Designing a nanobody against a Photobacterium methyltransferase domain protein

The target is a methyltransferase domain-containing protein from Photobacterium, possibly a single domain of it. The nanobody's site spans helices, strands and a loop that offers exposed backbone for hydrogen bonding. Every structure and binding outcome described here is computed, not measured.

Target sequence: MATVDWLSSLSNQTILNPRSHLIEAHEYIGEHGERKVAVDCACGNGRDTLYLLEQGYHVYAFDNDRPRLKALSEHPLLGAHPNLDIQISSFADYKFPRANLINASACLFFCTPQDFNTLWGNISNSLKKNGIFCGHFLGKEALEPNEKLPILTHSQFELEQLLADYYIISWKKKQEYSANLTGKKRLWLIHTIIAMKK

Starting nanobody: QVQLVESGGGLVQAGGSLRLSCAASGFTVSSYLNAWYRQAPGKQRELVAAINPAGDTGYADFVKGRFTISRGNAKNTVYLQMNSLSVEDTAVYYCATPIFLIPGPMKRYWGQGTQVTVSS

Predicted complex (target, then binder):
Amino acid sequence: MATVDWLSSLSNQTILNPRSHLIEAHEYIGEHGERKVAVDCACGNGRDTLYLLEQGYHVYAFDNDRPRLKALSEHPLLGAHPNLDIQISSFADYKFPRANLINASACLFFCTPQDFNTLWGNISNSLKKNGIFCGHFLGKEALEPNEKLPILTHSQFELEQLLADYYIISWKKKQEYSANLTGKKRLWLIHTIIAMKK
Amino acid sequence: QVQLVESGGGLVQAGGSLRLSCAASGFTVSSYLNAWYRQAPGKQRELVAAINPAGDTGYADFVKGRFTISRGNAKNTVYLQMNSLSVEDTAVYYCATPIFLIPGPMKRYWGQGTQVTVSS
Repeated sequence: MATVDWLSSLSNQTILNPRSHLIEAHEYIGEHGERKVAVDCACGNGRDTLYLLEQGYHVYAFDNDRPRLKALSEHPLLGAHPNLDIQISSFADYKFPRANLINASACLFFCTPQDFNTLWGNISNSLKKNGIFCGHFLGKEALEPNEKLPILTHSQFELEQLLADYYIISWKKKQEYSANLTGKKRLWLIHTIIAMKK
Repeated sequence: QVQLVESGGGLVQAGGSLRLSCAASGFTVSSYLNAWYRQAPGKQRELVAAINPAGDTGYADFVKGRFTISRGNAKNTVYLQMNSLSVEDTAVYYCATPIFLIPGPMKRYWGQGTQVTVSS
């Protein structure tokens, strides 16, 4: 409550609204005693970070983009927030804390194929029982056979394997034309997943 | 080595004023976000006020315009001017500076705290 009010007094800050699937994922988090823990992967300027702090989480946020994290760390109310820990880190280097919620929105497809299995293992092992993963993946449907891109994609079958130890709460699929990821306009299949760790 | 030393606490009557100081060494206060926190017995530490390098400030709602954070760059010191104090302001006040070590985690450097006691 107090965080929302004093953050509003700084309304000239450029923090976008939280992603809607994160709001939905939070609704599946049960009541906890004193401390819910969330990880905000590739947190950027803190749009989802702010929401999670407002919901009472202790938030561990990381990104490898130094200018964006410096800006976040210098926001008077976000950077000073007593329940925020931020770190410059790659996916490969980040050491995940035990968490109730891990948000990996618009970021996992930038992980290298070589690091992804380790990253996913780290995410899955850091989630507490009944912990929530929410995030995005891109489908392989935009690729030609044997095409390689600097963007990680998954087939439906591969995603089902990643989620074998989860109950699927929501799995939405959206097609989008975009050149923003590769410079070439493609019809991407965007998977938005909310899943609870068994 | 980074050090923060608070001073200026004490006993004050309700309605009174105090000015807290946080003398910093090992870094330049104008280059980092600086903040004051407080902790009353049995309660969690809470943010009171913050100021960033650009001079933007933020205050917790309970401050209600009574406190002002500032810094004296020549003295490398962060201040908290506290006016219209009430019994609910009784707490240990801490200054802290979150310093972002690149690459790596943001580390908060804390002072030892200074007691503020407001009597009715």

Numbering runs sequentially along each chain, without an antibody scheme. The binder's three variable loops are CDR1, CDR2 and CDR3. Each mutant is made from, and compared with, the best design so far, initially the starting nanobody.

What happens on changing Arg108 to Asp in CDR3? Prediction: The effect is negative. Arginine forms a salt bridge with target Asp85 and hydrogen bonds to the backbone of His81 and Leu84. The mutant cannot be placed reliably, perhaps because two negative charges would meet.

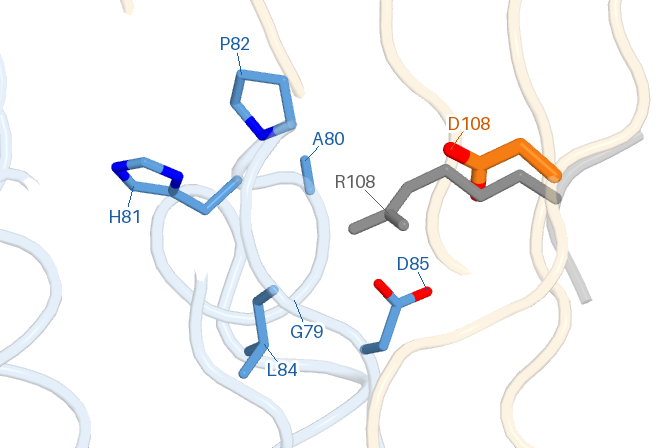
Arg108 to Asp, overlaid on the earlier pose near target His81, Leu84 and Asp85, with the old side chain gray, the new orange and target residues blue. Here and below, any dashes link polar atoms that lie close in one sampled model; only those that persist from model to model count as bonds in the text.

How does Pro105 to Tyr, also in CDR3, fare? Prediction: It has a negative effect. Proline rests against target Gln87, while tyrosine leaves the binder's position uncertain. Proline's small, rigid ring may help shape the loop.

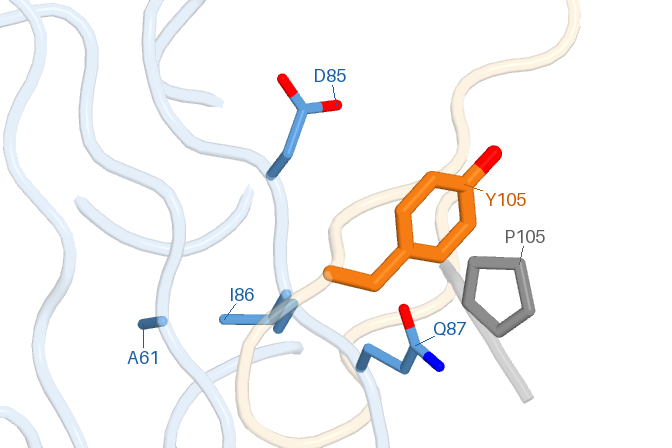
Pro105 to Tyr, overlaid on the earlier pose near target Ile86 and Gln87.

What does Ala35 to Leu do in CDR1? Prediction: This edit is negative. Alanine only grazes target Ala80, and the mutant has no dependable fit. There may be too little room for leucine.

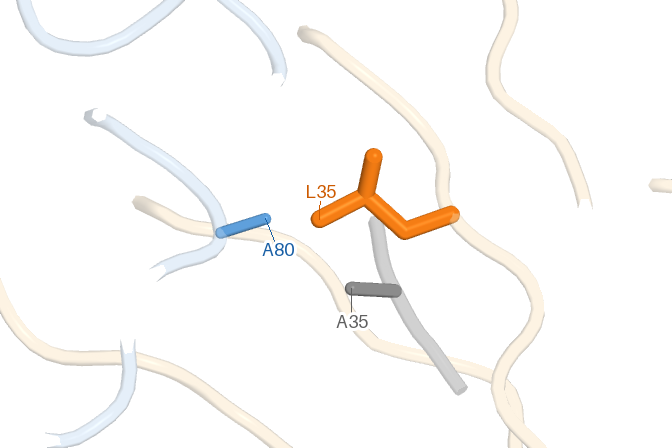
Ala35 to Leu beside target Ala80.

What about Asn52 to Leu in CDR2? Prediction: The result is negative. Asparagine lies against target Glu74 and hydrogen bonds to its backbone. Leucine's side chain cannot make that bond, which may explain why no convincing complex emerges.

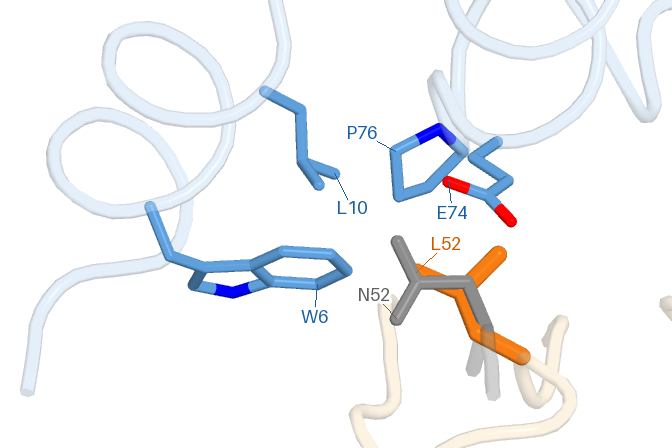
Asn52 to Leu near target Trp6, Glu74 and Pro76.

How does the binder respond to Leu33 to Val in CDR1? Prediction: The effect is negative. Leucine contacts target Glu74 and Ala80. The mutant's placement is uncertain, possibly because the shorter valine cannot span the two.

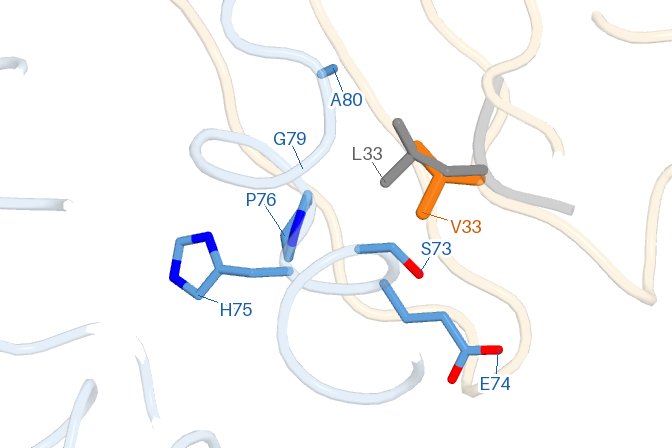
Leu33 to Val near target Glu74 and Ala80.

What follows from Tyr59 to Trp in CDR2? Prediction: The effect is positive, and this mutant becomes the best design so far. Tyrosine brushes target Trp6 and Leu77, and tryptophan only Leu77. Binder Arg108 gains a hydrogen bond to the backbone of target Gly79 but loses its salt bridge, while binder Ile102 and Pro105 leave target Arg66 and Gln87, respectively. These contacts do not explain the gain.

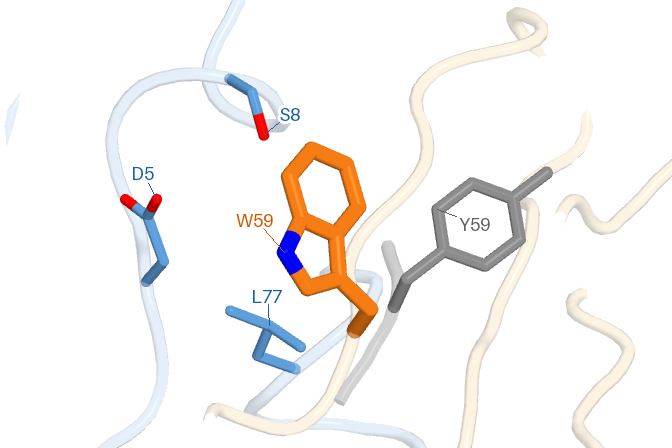
Tyr59 to Trp near target Asp5, Ser8 and Leu77.

With Trp59 in place, what does Leu33 to Ile do? Prediction: It has a strongly negative effect. Leucine now lies against target Glu74, Pro76 and Ala80, whereas isoleucine yields no reliable arrangement. Both isoleucine and valine branch next to the backbone, so shape may matter more than size here.

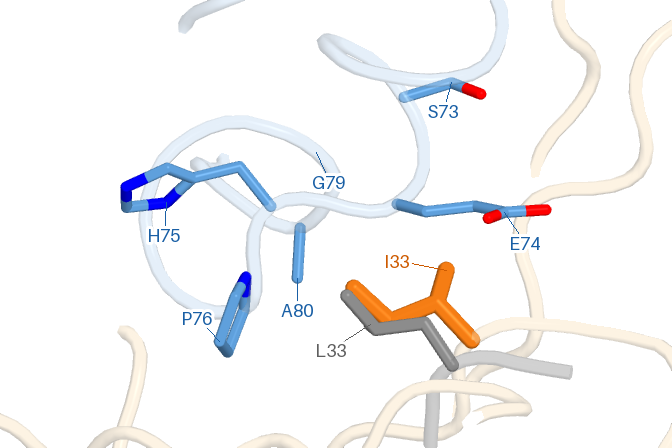
Leu33 to Ile near target Glu74, Pro76 and Ala80.

How does Phe100 to Leu in CDR3 fare? Prediction: The edit is positive and is carried forward. Leucine keeps phenylalanine's contacts with target Leu69 and Ile88 and adds Ser73 and Ile86, suggesting that it fits this largely nonpolar patch better than a flat ring. Among other changes, binder Ile102, Pro105 and Arg108 gain packing against target Ile88, Gln87 and Pro82, respectively, while binder Leu33 loses target Pro76.

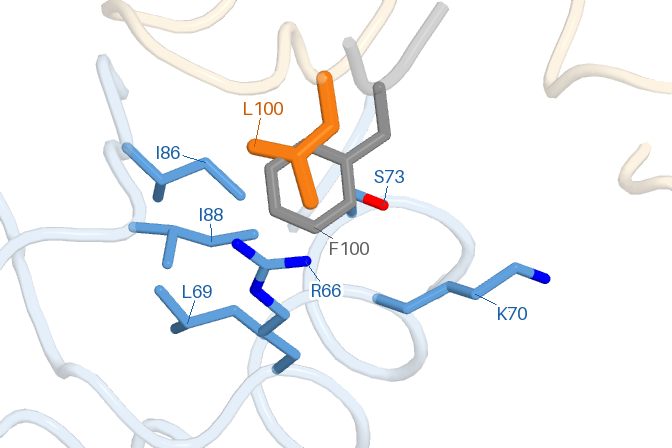
Phe100 to Leu near target Leu69, Ser73, Ile86 and Ile88.

What happens with Arg108 to His? Prediction: The outcome is negative. In the best design so far, arginine bonds to the backbone of target His81 and Leu84, touches Pro82 and pairs with Asp85. Histidine, shorter and mostly uncharged, makes no lasting contact, although binder Trp59 picks up target Ala2 and Thr3.

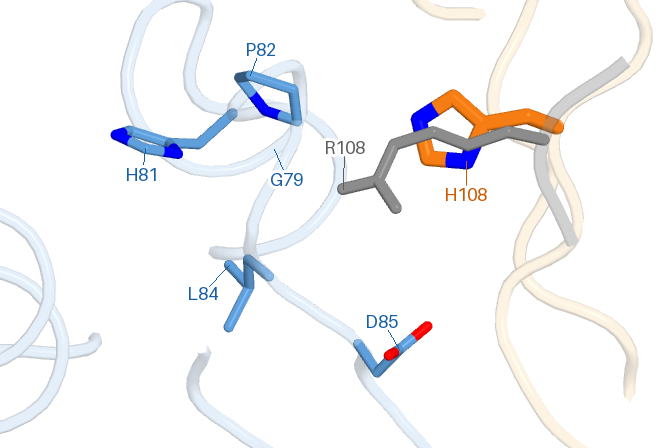
Arg108 to His near target His81, Pro82, Leu84 and Asp85.

What does Met106 to Ser do in CDR3? Prediction: A large negative effect follows. Methionine packs against target Ile86, and their backbones share a hydrogen bond. Serine only skims Asp85 and Ile86, the binder shifts, and its Leu100 loses target Leu69, Ser73 and Ile86. The long nonpolar side chain probably helps seat the loop.

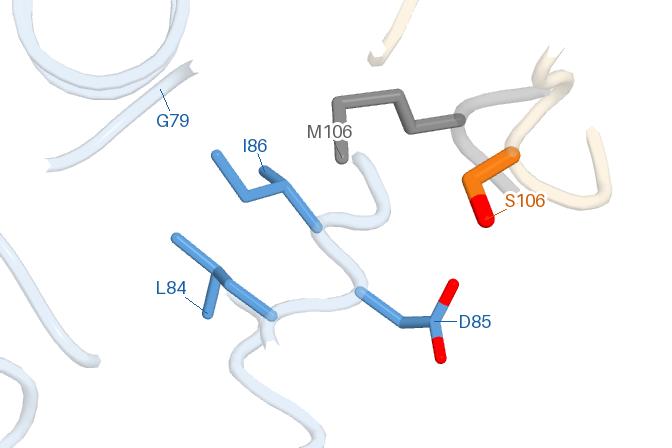
Met106 to Ser near target Asp85 and Ile86.

And Arg108 to Ser? Prediction: The effect is strongly negative. No trustworthy binding position emerges. Serine is uncharged and presumably too short to replace arginine's bonds to target His81, Leu84 and Asp85.

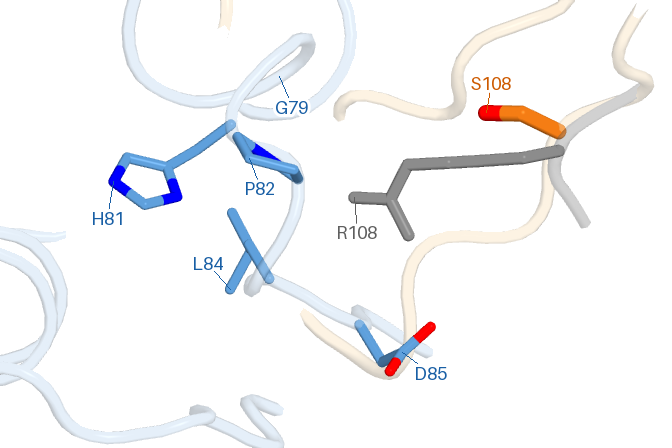
Arg108 to Ser, overlaid on the earlier pose near target His81, Leu84 and Asp85.

What comes of Asn52 to Trp in CDR2? Prediction: The result is positive, so Trp52 joins Trp59 and Leu100. Tryptophan keeps asparagine's packing against target Glu74 and the hydrogen bond to its backbone, and adds Trp6 and Pro76. Unlike leucine, it offers a hydrogen bond donor along with nonpolar surface, which may explain their different outcomes. The binder also shifts: its Ile99 gains target Ser73, Gly79 and Leu84, its Ala50 and Pro105 lose their packing, and its Met106 loses the backbone bond to target Ile86.

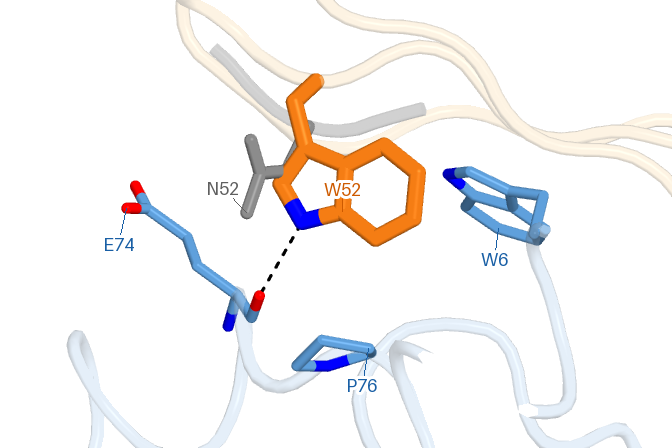
Asn52 to Trp near target Trp6, Glu74 and Pro76.

How does Arg108 to Lys fare? Prediction: Its effect is strongly negative. Arginine now bonds to the backbone of target His81 and Pro82, and holds Asp85 through both a salt bridge and its own backbone. Lysine keeps the charge yet gives no dependable complex, suggesting that arginine's broad, flat array of hydrogen bond donors matters too.

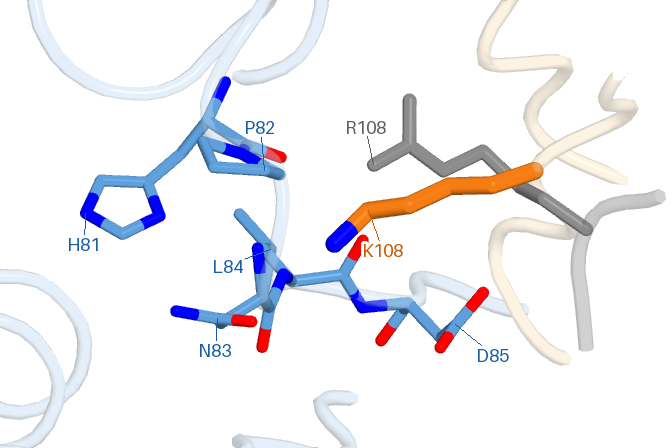
Arg108 to Lys, overlaid on the earlier pose near target His81, Pro82 and Asp85.

What about Asp56 to Ser in CDR2? Prediction: This edit is strongly negative. Aspartate has no consistent contact with the target, yet the mutant cannot be placed with confidence. The contacts leave this unexplained.

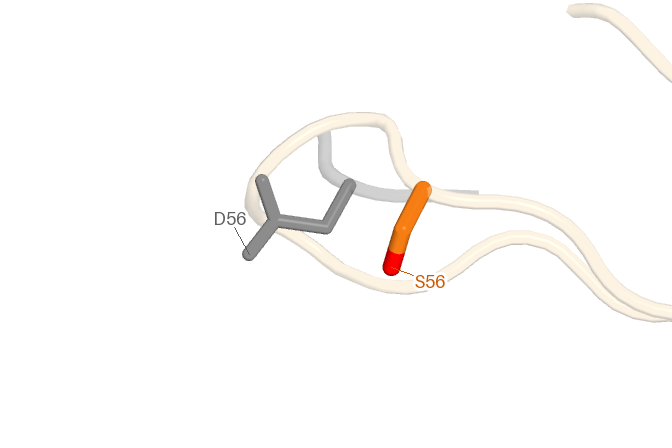
Asp56 to Ser, with no target residue close enough to draw.

What does Ile102 to Leu do in CDR3? Prediction: The effect is large and negative. Isoleucine sits against target Ile88, whereas leucine merely grazes Arg66. Binder Arg108 also loses its bond to the backbone of target Pro82 and its salt bridge with Asp85, so the altered branching may disturb the wider loop.

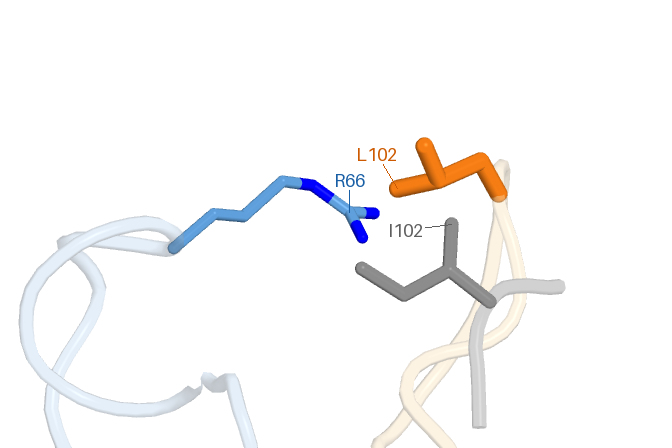
Ile102 to Leu near target Arg66, with the earlier binder overlaid on the new pose.

How does the design respond to Leu100 to His? Prediction: The outcome is strongly negative. Leucine contacts target Leu69, Ser73 and Ile88, while histidine contacts only Ile86. A polar ring seems poorly suited to this mostly nonpolar patch.

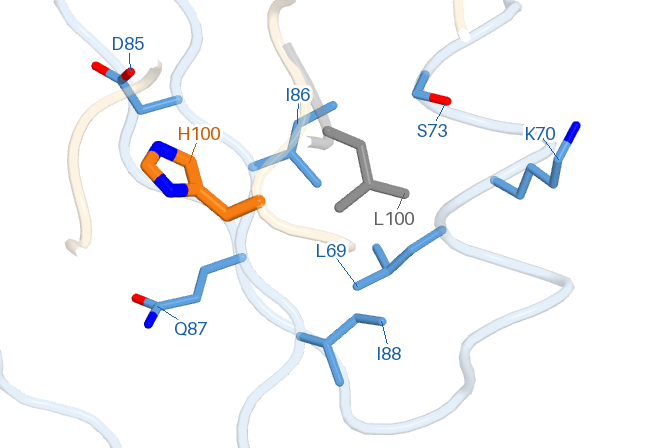
Leu100 to His near target Leu69, Ser73, Ile86 and Ile88.

What happens with Lys107 to Pro in CDR3? Prediction: It has a large negative effect. Lysine only brushes target Tyr60 and Asp85, but with proline the binder's position becomes uncertain. Proline may distort the backbone between binder Met106 and Arg108.

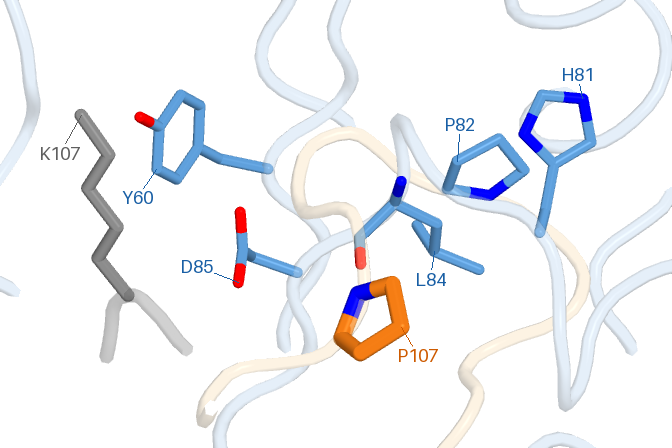
Lys107 to Pro, overlaid on the earlier pose near target Tyr60 and Asp85.

And Lys107 to Phe? Prediction: This too is strongly negative. Again no reliable complex emerges, so proline's rigidity cannot be the whole story. The position may need a flexible or charged residue, though lysine's faint contacts do not settle the matter.

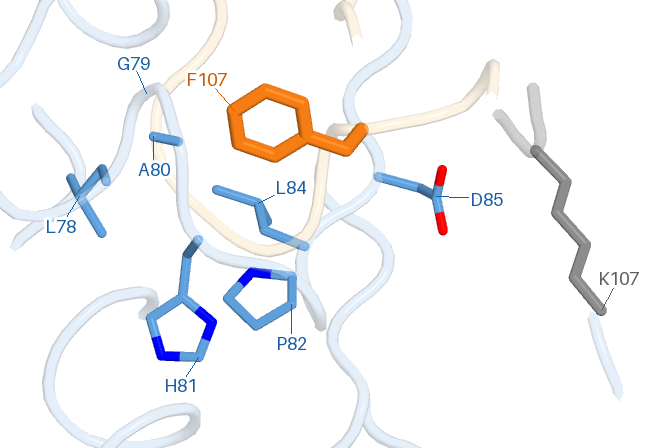
Lys107 to Phe, overlaid on the earlier pose near target His81, Pro82 and Asp85.

The best design overall combines Asn52 to Trp, Tyr59 to Trp and Phe100 to Leu. Relative to the start, the predicted effect is strongly positive, and the interface is modelled with confidence.

Final nanobody: QVQLVESGGGLVQAGGSLRLSCAASGFTVSSYLNAWYRQAPGKQRELVAAIWPAGDTGWADFVKGRFTISRGNAKNTVYLQMNSLSVEDTAVYYCATPILLIPGPMKRYWGQGTQVTVSS

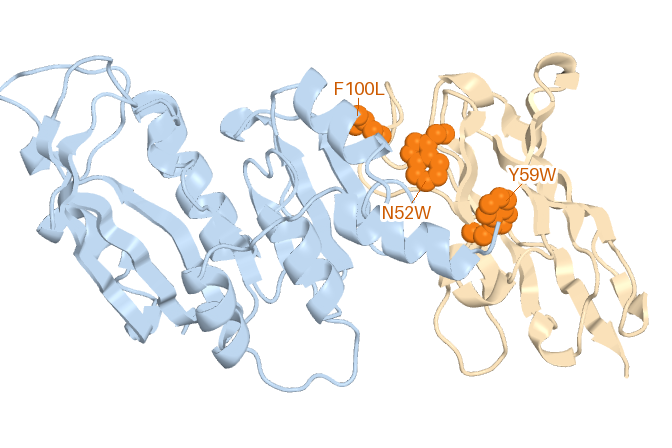
The whole final complex, with the target pale blue, the binder pale orange and side chains that differ from the start as orange spheres.

The predictions favor a binder that pairs hydrogen bonds to the target's backbone with closely fitted nonpolar packing. Binder position 108 is best as arginine, reaching target His81, Pro82 and Asp85. Position 52 suits tryptophan, which bonds to target Glu74 and covers Trp6 and Pro76. Leucine at 33 fits against target Glu74, Gly79 and Ala80, leucine at 100 against Leu69, Ser73 and Ile88, and isoleucine at 102 against Ile88. Methionine at 106 ends up against target Tyr60, Gln87, Tyr94 and Pro97. Tryptophan at 59, beside target Thr3, is favored for less clear reasons. Binder Ile99 and framework residues Tyr37, Gln44, Leu47 and Trp110 also make contacts, but no mutant tests them.

The predictions disfavor replacing binder Arg108, even with lysine, changing the branching at 33 or 102, removing the hydrogen bond donor at 52, putting polar residues at 100 or 106, and adding bulk at 35 or 105. They also favor keeping binder Asp56 and Lys107, a reminder that a residue with little target contact is not necessarily free to change.